The target is a bacterial toxin of the BrnT family, and the binder is a 124-residue nanobody. The site covers a partly hydrophobic stretch of beta sheet, a helix bearing lysines, and a loop with exposed aromatic side chains.

Target sequence: MKFEWDEEKNKTNQIKYGISFDVAREIFDDPFTLSFLDERFNYLEERWISIGQSKNDKIIVVAHLFYNEKGEEIIRIISARKATQKERKAYEKI

Starting nanobody: EVQLVESGGGLVQPGGSLRLSCAASGFNLGLYDMSWVRQAPGKGLEWVAVIGGETGRTDYVDSVKGRFTISRDNAKKSLYLQMNSLRAEDTAVYYCARLDEFAITLSASAIDVRGQGTLVTVSS

Modelled complex:
Amino acid sequence: MKFEWDEEKNKTNQIKYGISFDVAREIFDDPFTLSFLDERFNYLEERWISIGQSKNDKIIVVAHLFYNEKGEEIIRIISARKATQKERKAYEKI
Amino acid sequence: EVQLVESGGGLVQPGGSLRLSCAASGFNLGLYDMSWVRQAPGKGLEWVAVIGGETGRTDYVDSVKGRFTISRDNAKKSLYLQMNSLRAEDTAVYYCARLDEFAITLSASAIDVRGQGTLVTVSS
């Protein structure tokens, strides 16, 4: 599994939400990560919202694409923020 | 500062055409999902069209399919709505909107940033 992102988005995400995409990718090592498919519109790739725990015990919400390219699974990180209290409680009930 | 400024509204006869423009500043337009929404007099917001930031894919509410086209020009930092075969029921204030990247459903809470709107009146 590979991770990718736009570096300008990574910088603006750190300014807006205080979270780097390097930290955001850590939630994908969490076996209890919750993932929800975004079905609002016809996207070319699957768009997901994932909620998981970082190494520093933060609960992070990550917006991302998920696709397969030449047999390699790829997660493209779009944005990341801290979970709200409601989202944290939902995650912690696992 | 993130800003969106709509223009190109006006009075047009049924069957006519208008092109709306939205000038975006303070962010990279090509990396965000963008939408046109409208509000008819005395009614709530209605989604009209969307364009995916990463995918470039477009979608439309059924009532405008085949008549309206959303597009963008990242070099000019502009989003457009071409409206053809206009009908009286298309009369509304049209807003350019940047969508919240974490919203899963279409609702008013899915709008991150919007402009002040531009009025389109379709009347005989």

All structures and outcomes here come from computational prediction, not measurement. Numbering is sequential along each chain and follows no antibody scheme.

At the start, the nanobody's CDR1 lies against the helix, CDR2 reaches the target's Phe41, Tyr43 and Arg76, and CDR3 sets Phe102 on the sheet. Each candidate is made from the working design, meaning the best so far, and its mutations are kept only if it improves on that design.

Applied to the starting design, Phe102 to Asn is predicted to disfavor binding. The phenyl ring rests among the target's Tyr17, Val61, Ala63, Ser79, Ala80 and Arg81, whereas the Asn variant cannot be placed reliably. A small polar amide is probably a poor cover for this largely nonpolar patch.

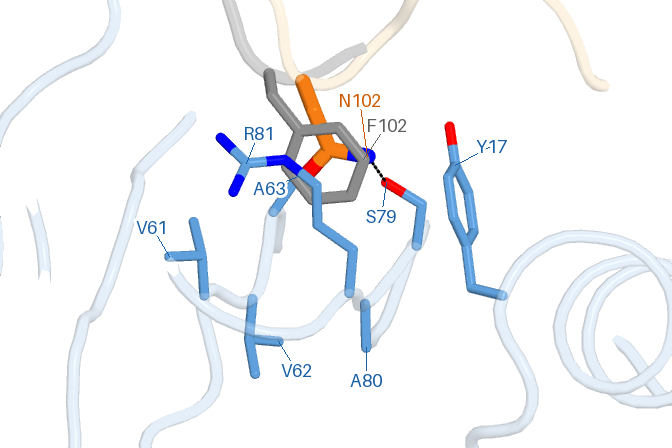
Phe102 to Asn, with the old side chain in gray, the new one in orange, and target residues including Tyr17, Val61 and Ala63 in blue. The close-ups each come from a single predicted structure, whose polar contacts are dashed; a bond that most other predictions lack is treated as absent in the text.

Tyr32 to Phe with Asp100 to Pro is predicted to bind more loosely than the working design. Tyr32 in CDR1 leans on the target's Lys9, and Asp100 in CDR3 grazes its Arg40. The variant has no dependable binding geometry. Proline may distort CDR3, but the lost tyrosine hydroxyl could also matter.

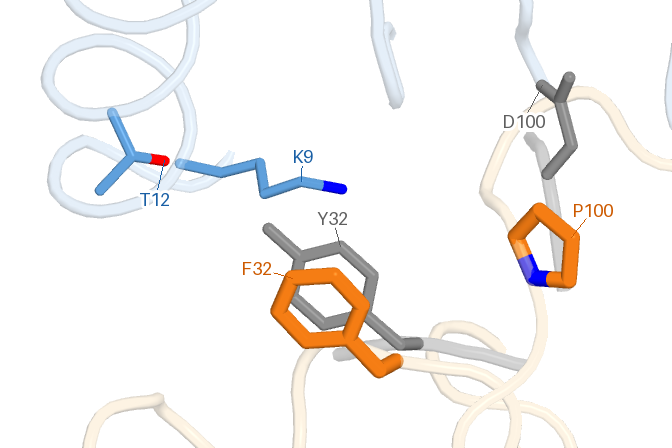
Tyr32 to Phe and Asp100 to Pro, with target Lys9 and Thr12.

The expected effect of Asp59 to Gly plus Ile104 to Tyr is that binding gets neither stronger nor weaker. Position 59 in CDR2 only skims the target either way. In CDR3, Tyr104 keeps the contacts with target Asp38 and Ile49, adds Phe36, and makes backbone hydrogen bonds with Glu39 and Arg40. The salt bridge from binder Asp112 to target Lys16 disappears, perhaps offsetting the gains.

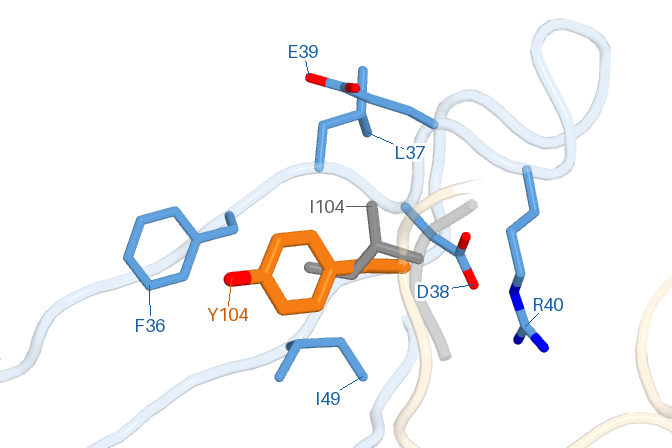
Ile104 to Tyr, with target Phe36, Asp38, Arg40 and Ile49.

Modelled binding moves downward after Tyr32 to Arg and Phe102 to Val. Arg32 loses touch with the target's like-charged Lys9. Val102 still meets target Ala63, Ser79 and Arg81 but no longer Tyr17, Val61 or Ala80, and the nanobody shifts. Valine may be too small for the patch, though either mutation could be responsible.

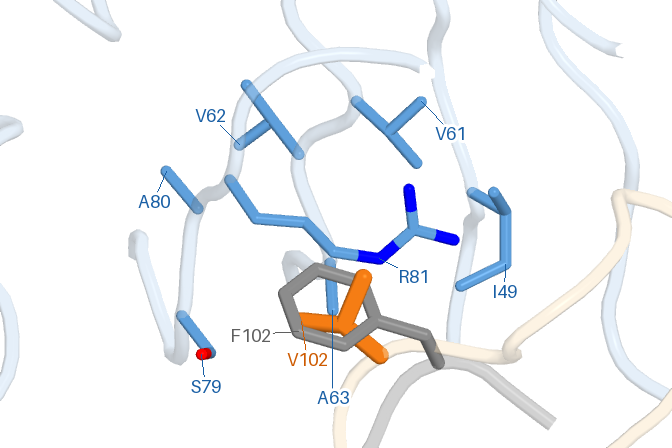
Phe102 to Val, with target Val61, Ala63, Ser79 and Arg81.

Next to the working design, the variant with Ala103 to Trp and Leu106 to Phe is predicted to bind worse. Both original CDR3 residues engage the target's Arg40, Ala103 by a backbone hydrogen bond and Leu106 by packing. No convincing complex emerges afterward, possibly because there is too little room for the added rings.

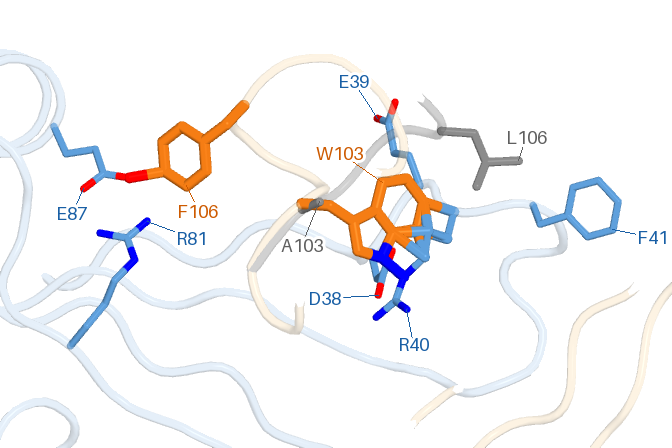
Ala103 to Trp and Leu106 to Phe, with target Asp38, Arg40, Phe41 and Arg81.

Glu54 to Ser with Glu101 to Pro makes for a worse binder in the prediction. Two salt bridges go, from Glu54 in CDR2 to target Arg76 and from Glu101 in CDR3 to target Lys9. Pro101 retains the backbone hydrogen bond to target Arg47 and the contact with Ser79, which points to lost charge pairing as the cost.

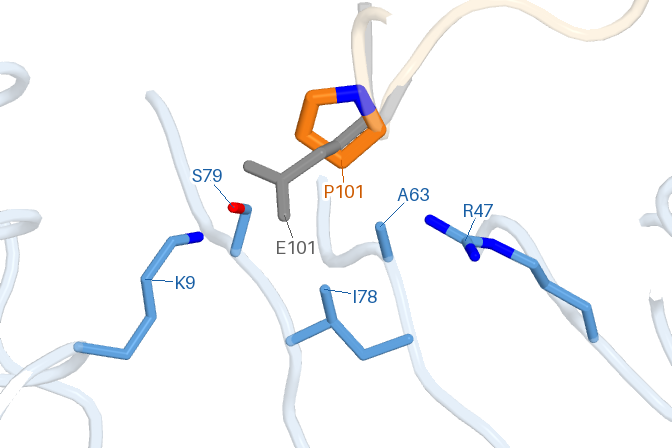
Glu101 to Pro, with target Lys9, Arg47 and Ser79.

Applied together, Asp33 to Glu and Ile104 to Leu are predicted to favor binding. In CDR1, Asp33's salt bridge to target Arg47 gives way to a longer side chain that lies against target Tyr43 and hydrogen bonds to it. Leu104 touches target Asp38 and Ile49 just as isoleucine does, while binder Leu99 picks up target Phe41. The credit cannot be divided, and both mutations enter the working design.

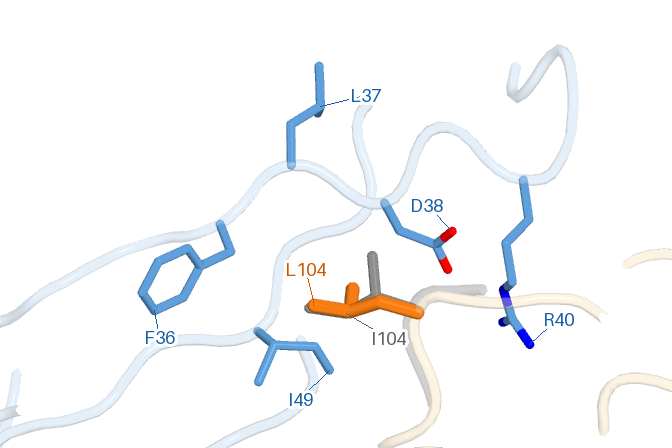
Ile104 to Leu, with target Phe36, Asp38 and Ile49.

Leu31 to Tyr with Phe102 to Tyr is expected to be looser than the working design. Tyr31 in CDR1 adds a hydrogen bond to target Asp6, and Tyr102 bonds to target Ser79 and the Ala80 backbone. However, position 102 loses target Tyr17, and binder Asn28, Tyr32 and Asp112 lose interactions with the helix. The new hydrogen bonds apparently do not compensate.

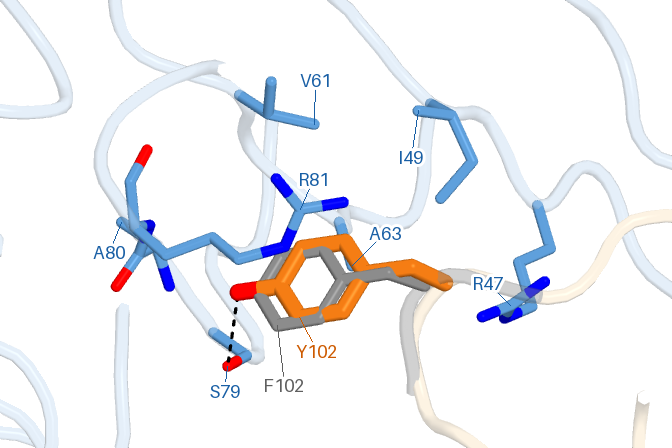
Phe102 to Tyr, with target Ile49, Val61, Ser79 and Ala80.

Gly53 to Asp leaves predicted binding neither stronger nor weaker. This CDR2 glycine has no lasting contact, whereas aspartate forms a salt bridge with target Arg47 and touches Ile78. The contacts alone do not explain the lack of benefit, though stripping water from charged groups can cancel what pairing them earns.

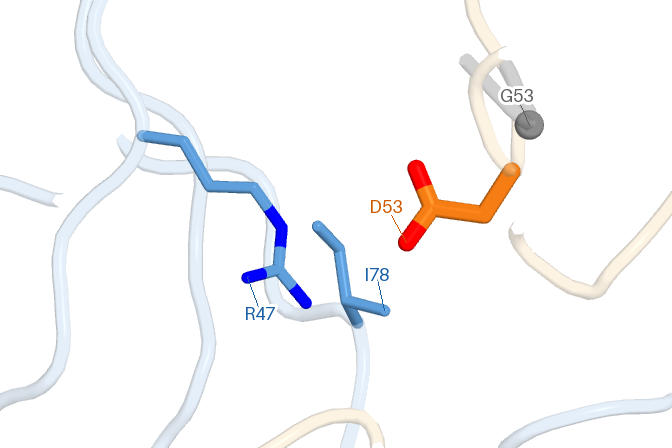
Gly53 to Asp, with target Arg47 and Ile78.

After Glu101 to Trp and Ala110 to Glu, computed binding moves sharply downward. Glu101 pairs with target Lys9 and hydrogen bonds to Ser79 and Arg47, while Ala110 in CDR3 merely brushes target Arg40. The variant finds no trustworthy placement. A bulky indole in that polar setting is a plausible cause, but the added acid may contribute.

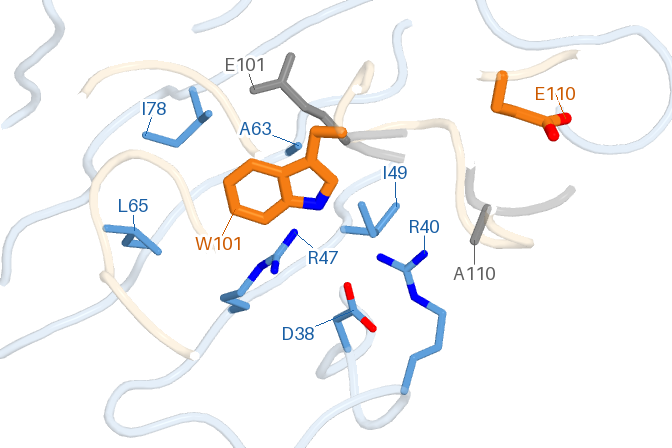
Glu101 to Trp and Ala110 to Glu, with target Asp38, Arg40, Arg47 and Ile78.

Next to the working design, the Leu106 to Val variant is predicted to bind about equally well. Both side chains sit against the target's Arg40 and Phe41, so the shorter one seems sufficient here. With no clear gain, leucine stays.

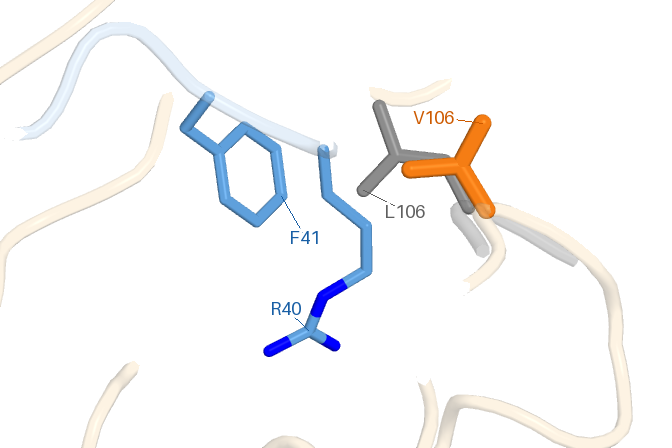
Leu106 to Val, with target Arg40 and Phe41.

Glu101 to Ala makes for a worse modelled binder. The backbone hydrogen bond to target Arg47 survives, but the salt bridge to Lys9 and both the hydrogen bond and packing with Ser79 are gone. As a single mutation, this is good evidence that the glutamate side chain itself contributes.

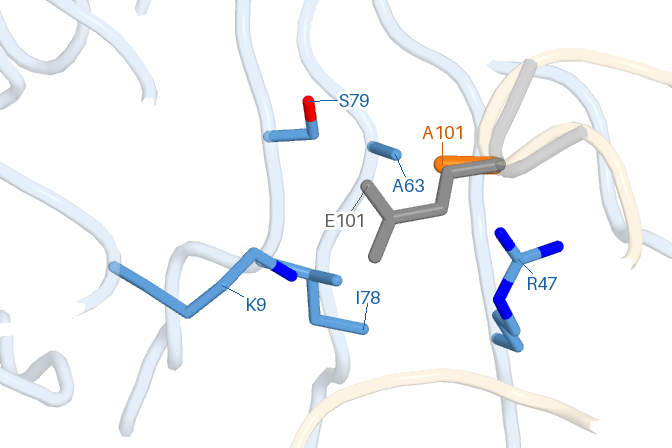
Glu101 to Ala, with target Lys9, Arg47 and Ser79.

Applied to the working design, Phe102 to Glu and Thr105 to Gln strongly disfavor predicted binding. Thr105 in CDR3 has only a glancing contact with target Arg40, while Phe102 covers the sheet patch. The variant cannot be positioned with confidence. Burying a carboxylate in place of the ring is the likelier problem, although it is not tested alone.

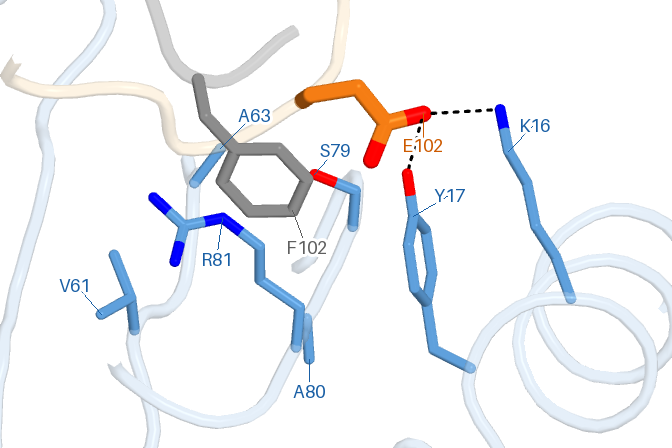
Phe102 to Glu, with target Tyr17, Val61, Ala63 and Arg81.

Leu31 to Phe is predicted to bind more tightly than the working design. Leucine touches the target's Asp6 and Lys9, and phenylalanine extends that to Glu8, although binder Tyr32 lets go of Lys9. The broader ring probably covers more of the carbon portions of these charged side chains. Phe31 is kept.

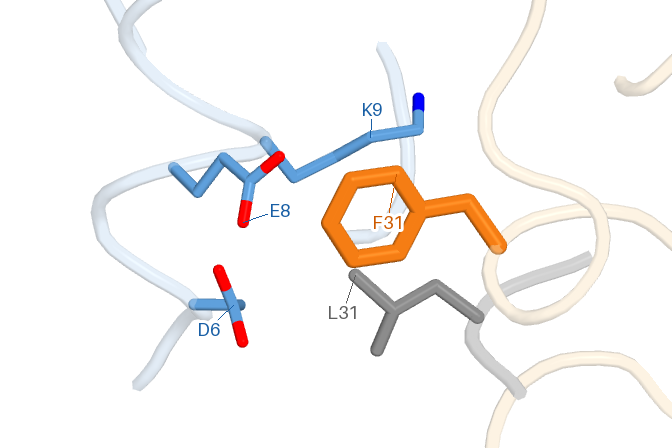
Leu31 to Phe, with target Asp6, Glu8 and Lys9.

The expected effect of Arg98 to Glu with Phe102 to Gln is that binding gets much weaker. Arg98 in CDR3 sits near the target's Lys16, so reversing its charge could in principle relieve repulsion. But the ring on the sheet goes too, and no reliable complex is obtained. What the charge reversal would do alone remains unknown.

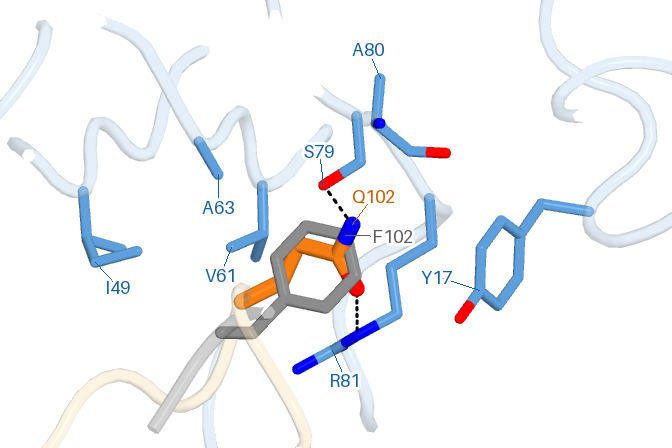
Phe102 to Gln, with target Tyr17, Ile49, Val61 and Ala63.

Modelled binding moves upward after Gly53 to Asp and Leu106 to Gln. Asp53 again gains target Arg47 and Ile78. Gln106 preserves leucine's packing against target Arg40 and Phe41, and its amide adds a hydrogen bond to the Arg40 backbone. Asp53 alone is neutral in an earlier background, so the benefit may come from Gln106 or from the combination. Both are carried forward.

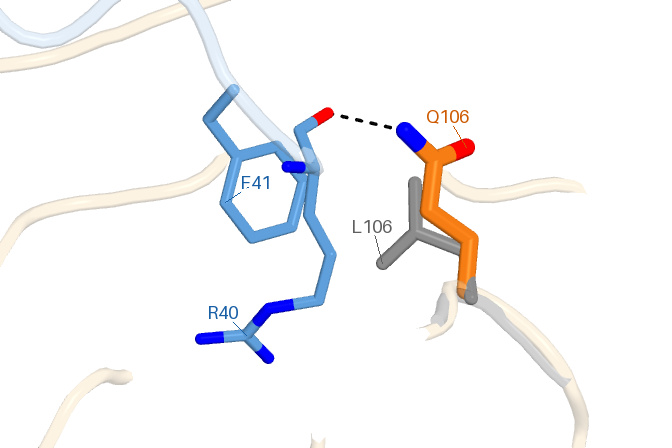
Leu106 to Gln, with target Arg40 and Phe41.

Next to the working design, the Leu104 to Pro variant is predicted to bind far worse. Leucine nestles against target Phe36, Asp38 and Ile49, and with proline no credible bound arrangement is found. Proline has less reach, lacks a backbone NH and restricts the chain, any of which could upset the CDR3 segment that presents Phe102.

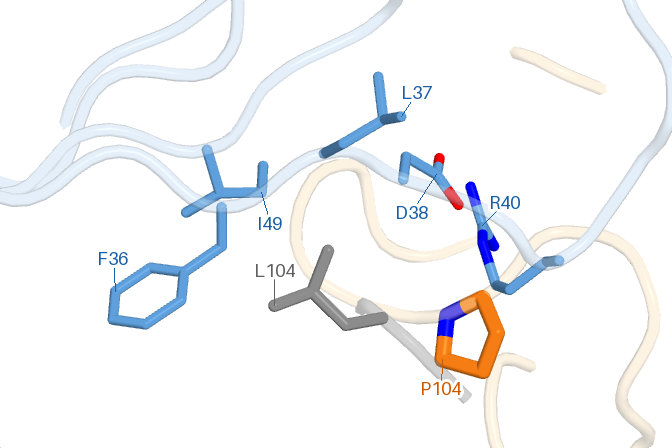
Leu104 to Pro, overlaid on the earlier design's pose, with target Phe36, Asp38 and Ile49.

Phe31 to Leu with Glu33 to Asp, restoring two starting residues, makes for a far worse predicted binder. Leu31 still touches the same target residues as the ring. Glu33 by now bridges to both Arg40 and Arg47 of the target, while the shorter Asp33 keeps Arg47 and Tyr43 but misses Arg40. Binder Glu101 also loses its backbone bond to Arg47. Other contacts appear, so these losses only partly explain so large a drop.

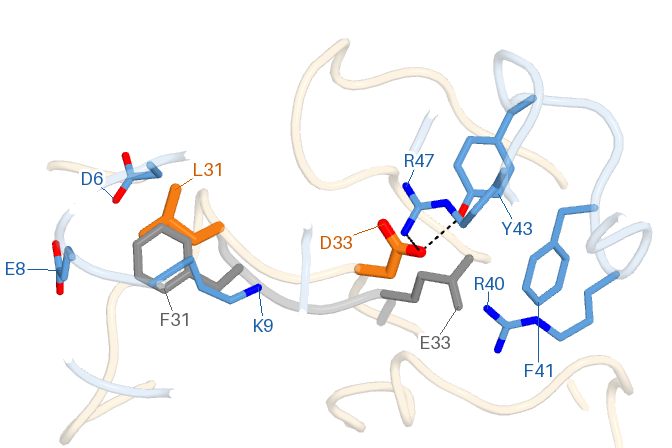
Phe31 to Leu and Glu33 to Asp, with target Asp6, Glu8, Lys9, Arg40, Tyr43 and Arg47.

Applied to the working design, Gly52 to Ala favors computed binding. This CDR2 glycine hardly reaches the target's Tyr43, whereas the alanine methyl rests against it, probably filling a small gap. Binder Arg57 trades packing against target Leu44 for Tyr43, and binder Glu101 gains a salt bridge to target Lys16. Ala52 is kept.

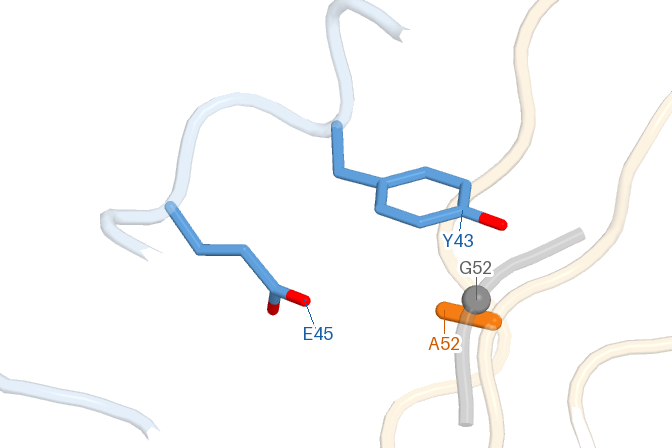
Gly52 to Ala, with target Tyr43 and Glu45.

That candidate is the best overall and is predicted to bind far better than the start. It carries Leu31 to Phe, Asp33 to Glu, Gly52 to Ala, Gly53 to Asp, Ile104 to Leu and Leu106 to Gln.

Final nanobody: EVQLVESGGGLVQPGGSLRLSCAASGFNLGFYEMSWVRQAPGKGLEWVAVIADETGRTDYVDSVKGRFTISRDNAKKSLYLQMNSLRAEDTAVYYCARLDEFALTQSASAIDVRGQGTLVTVSS

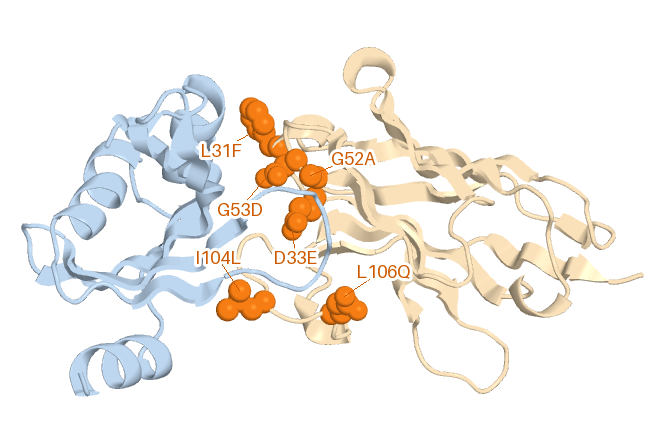
The final complex, with the target in pale blue, the nanobody in pale orange, and side chains that differ from the start as orange spheres.

Against this target, the predictions favor a hydrophobic CDR3 anchor with acidic residues nearby. Binder Phe102 covers the sheet around target Val61 and Ala63, and every candidate replacing it fares worse, although only Asn is tested alone. Binder position 104 suits a sizable hydrophobic side chain against target Phe36 and Ile49. Binder Glu101 pairs with the helix lysines, while Glu33, Asp53 and Glu54 meet the target's Arg40, Arg47 and Arg76 between them.

Around that core, the predictions favor modest refinements to the binder: phenylalanine at 31 against the start of the helix, alanine at 52 against target Tyr43, and a medium-sized residue at 106, such as glutamine, that can pack and hydrogen bond to the target loop. They argue against small or polar replacements at 102, removing the acid at 101, proline at 104, and bulky aromatics at 103 and 106 together. An extra hydrogen bond or salt bridge does not by itself ensure better predicted binding, so check what the rest of the interface gives up for it.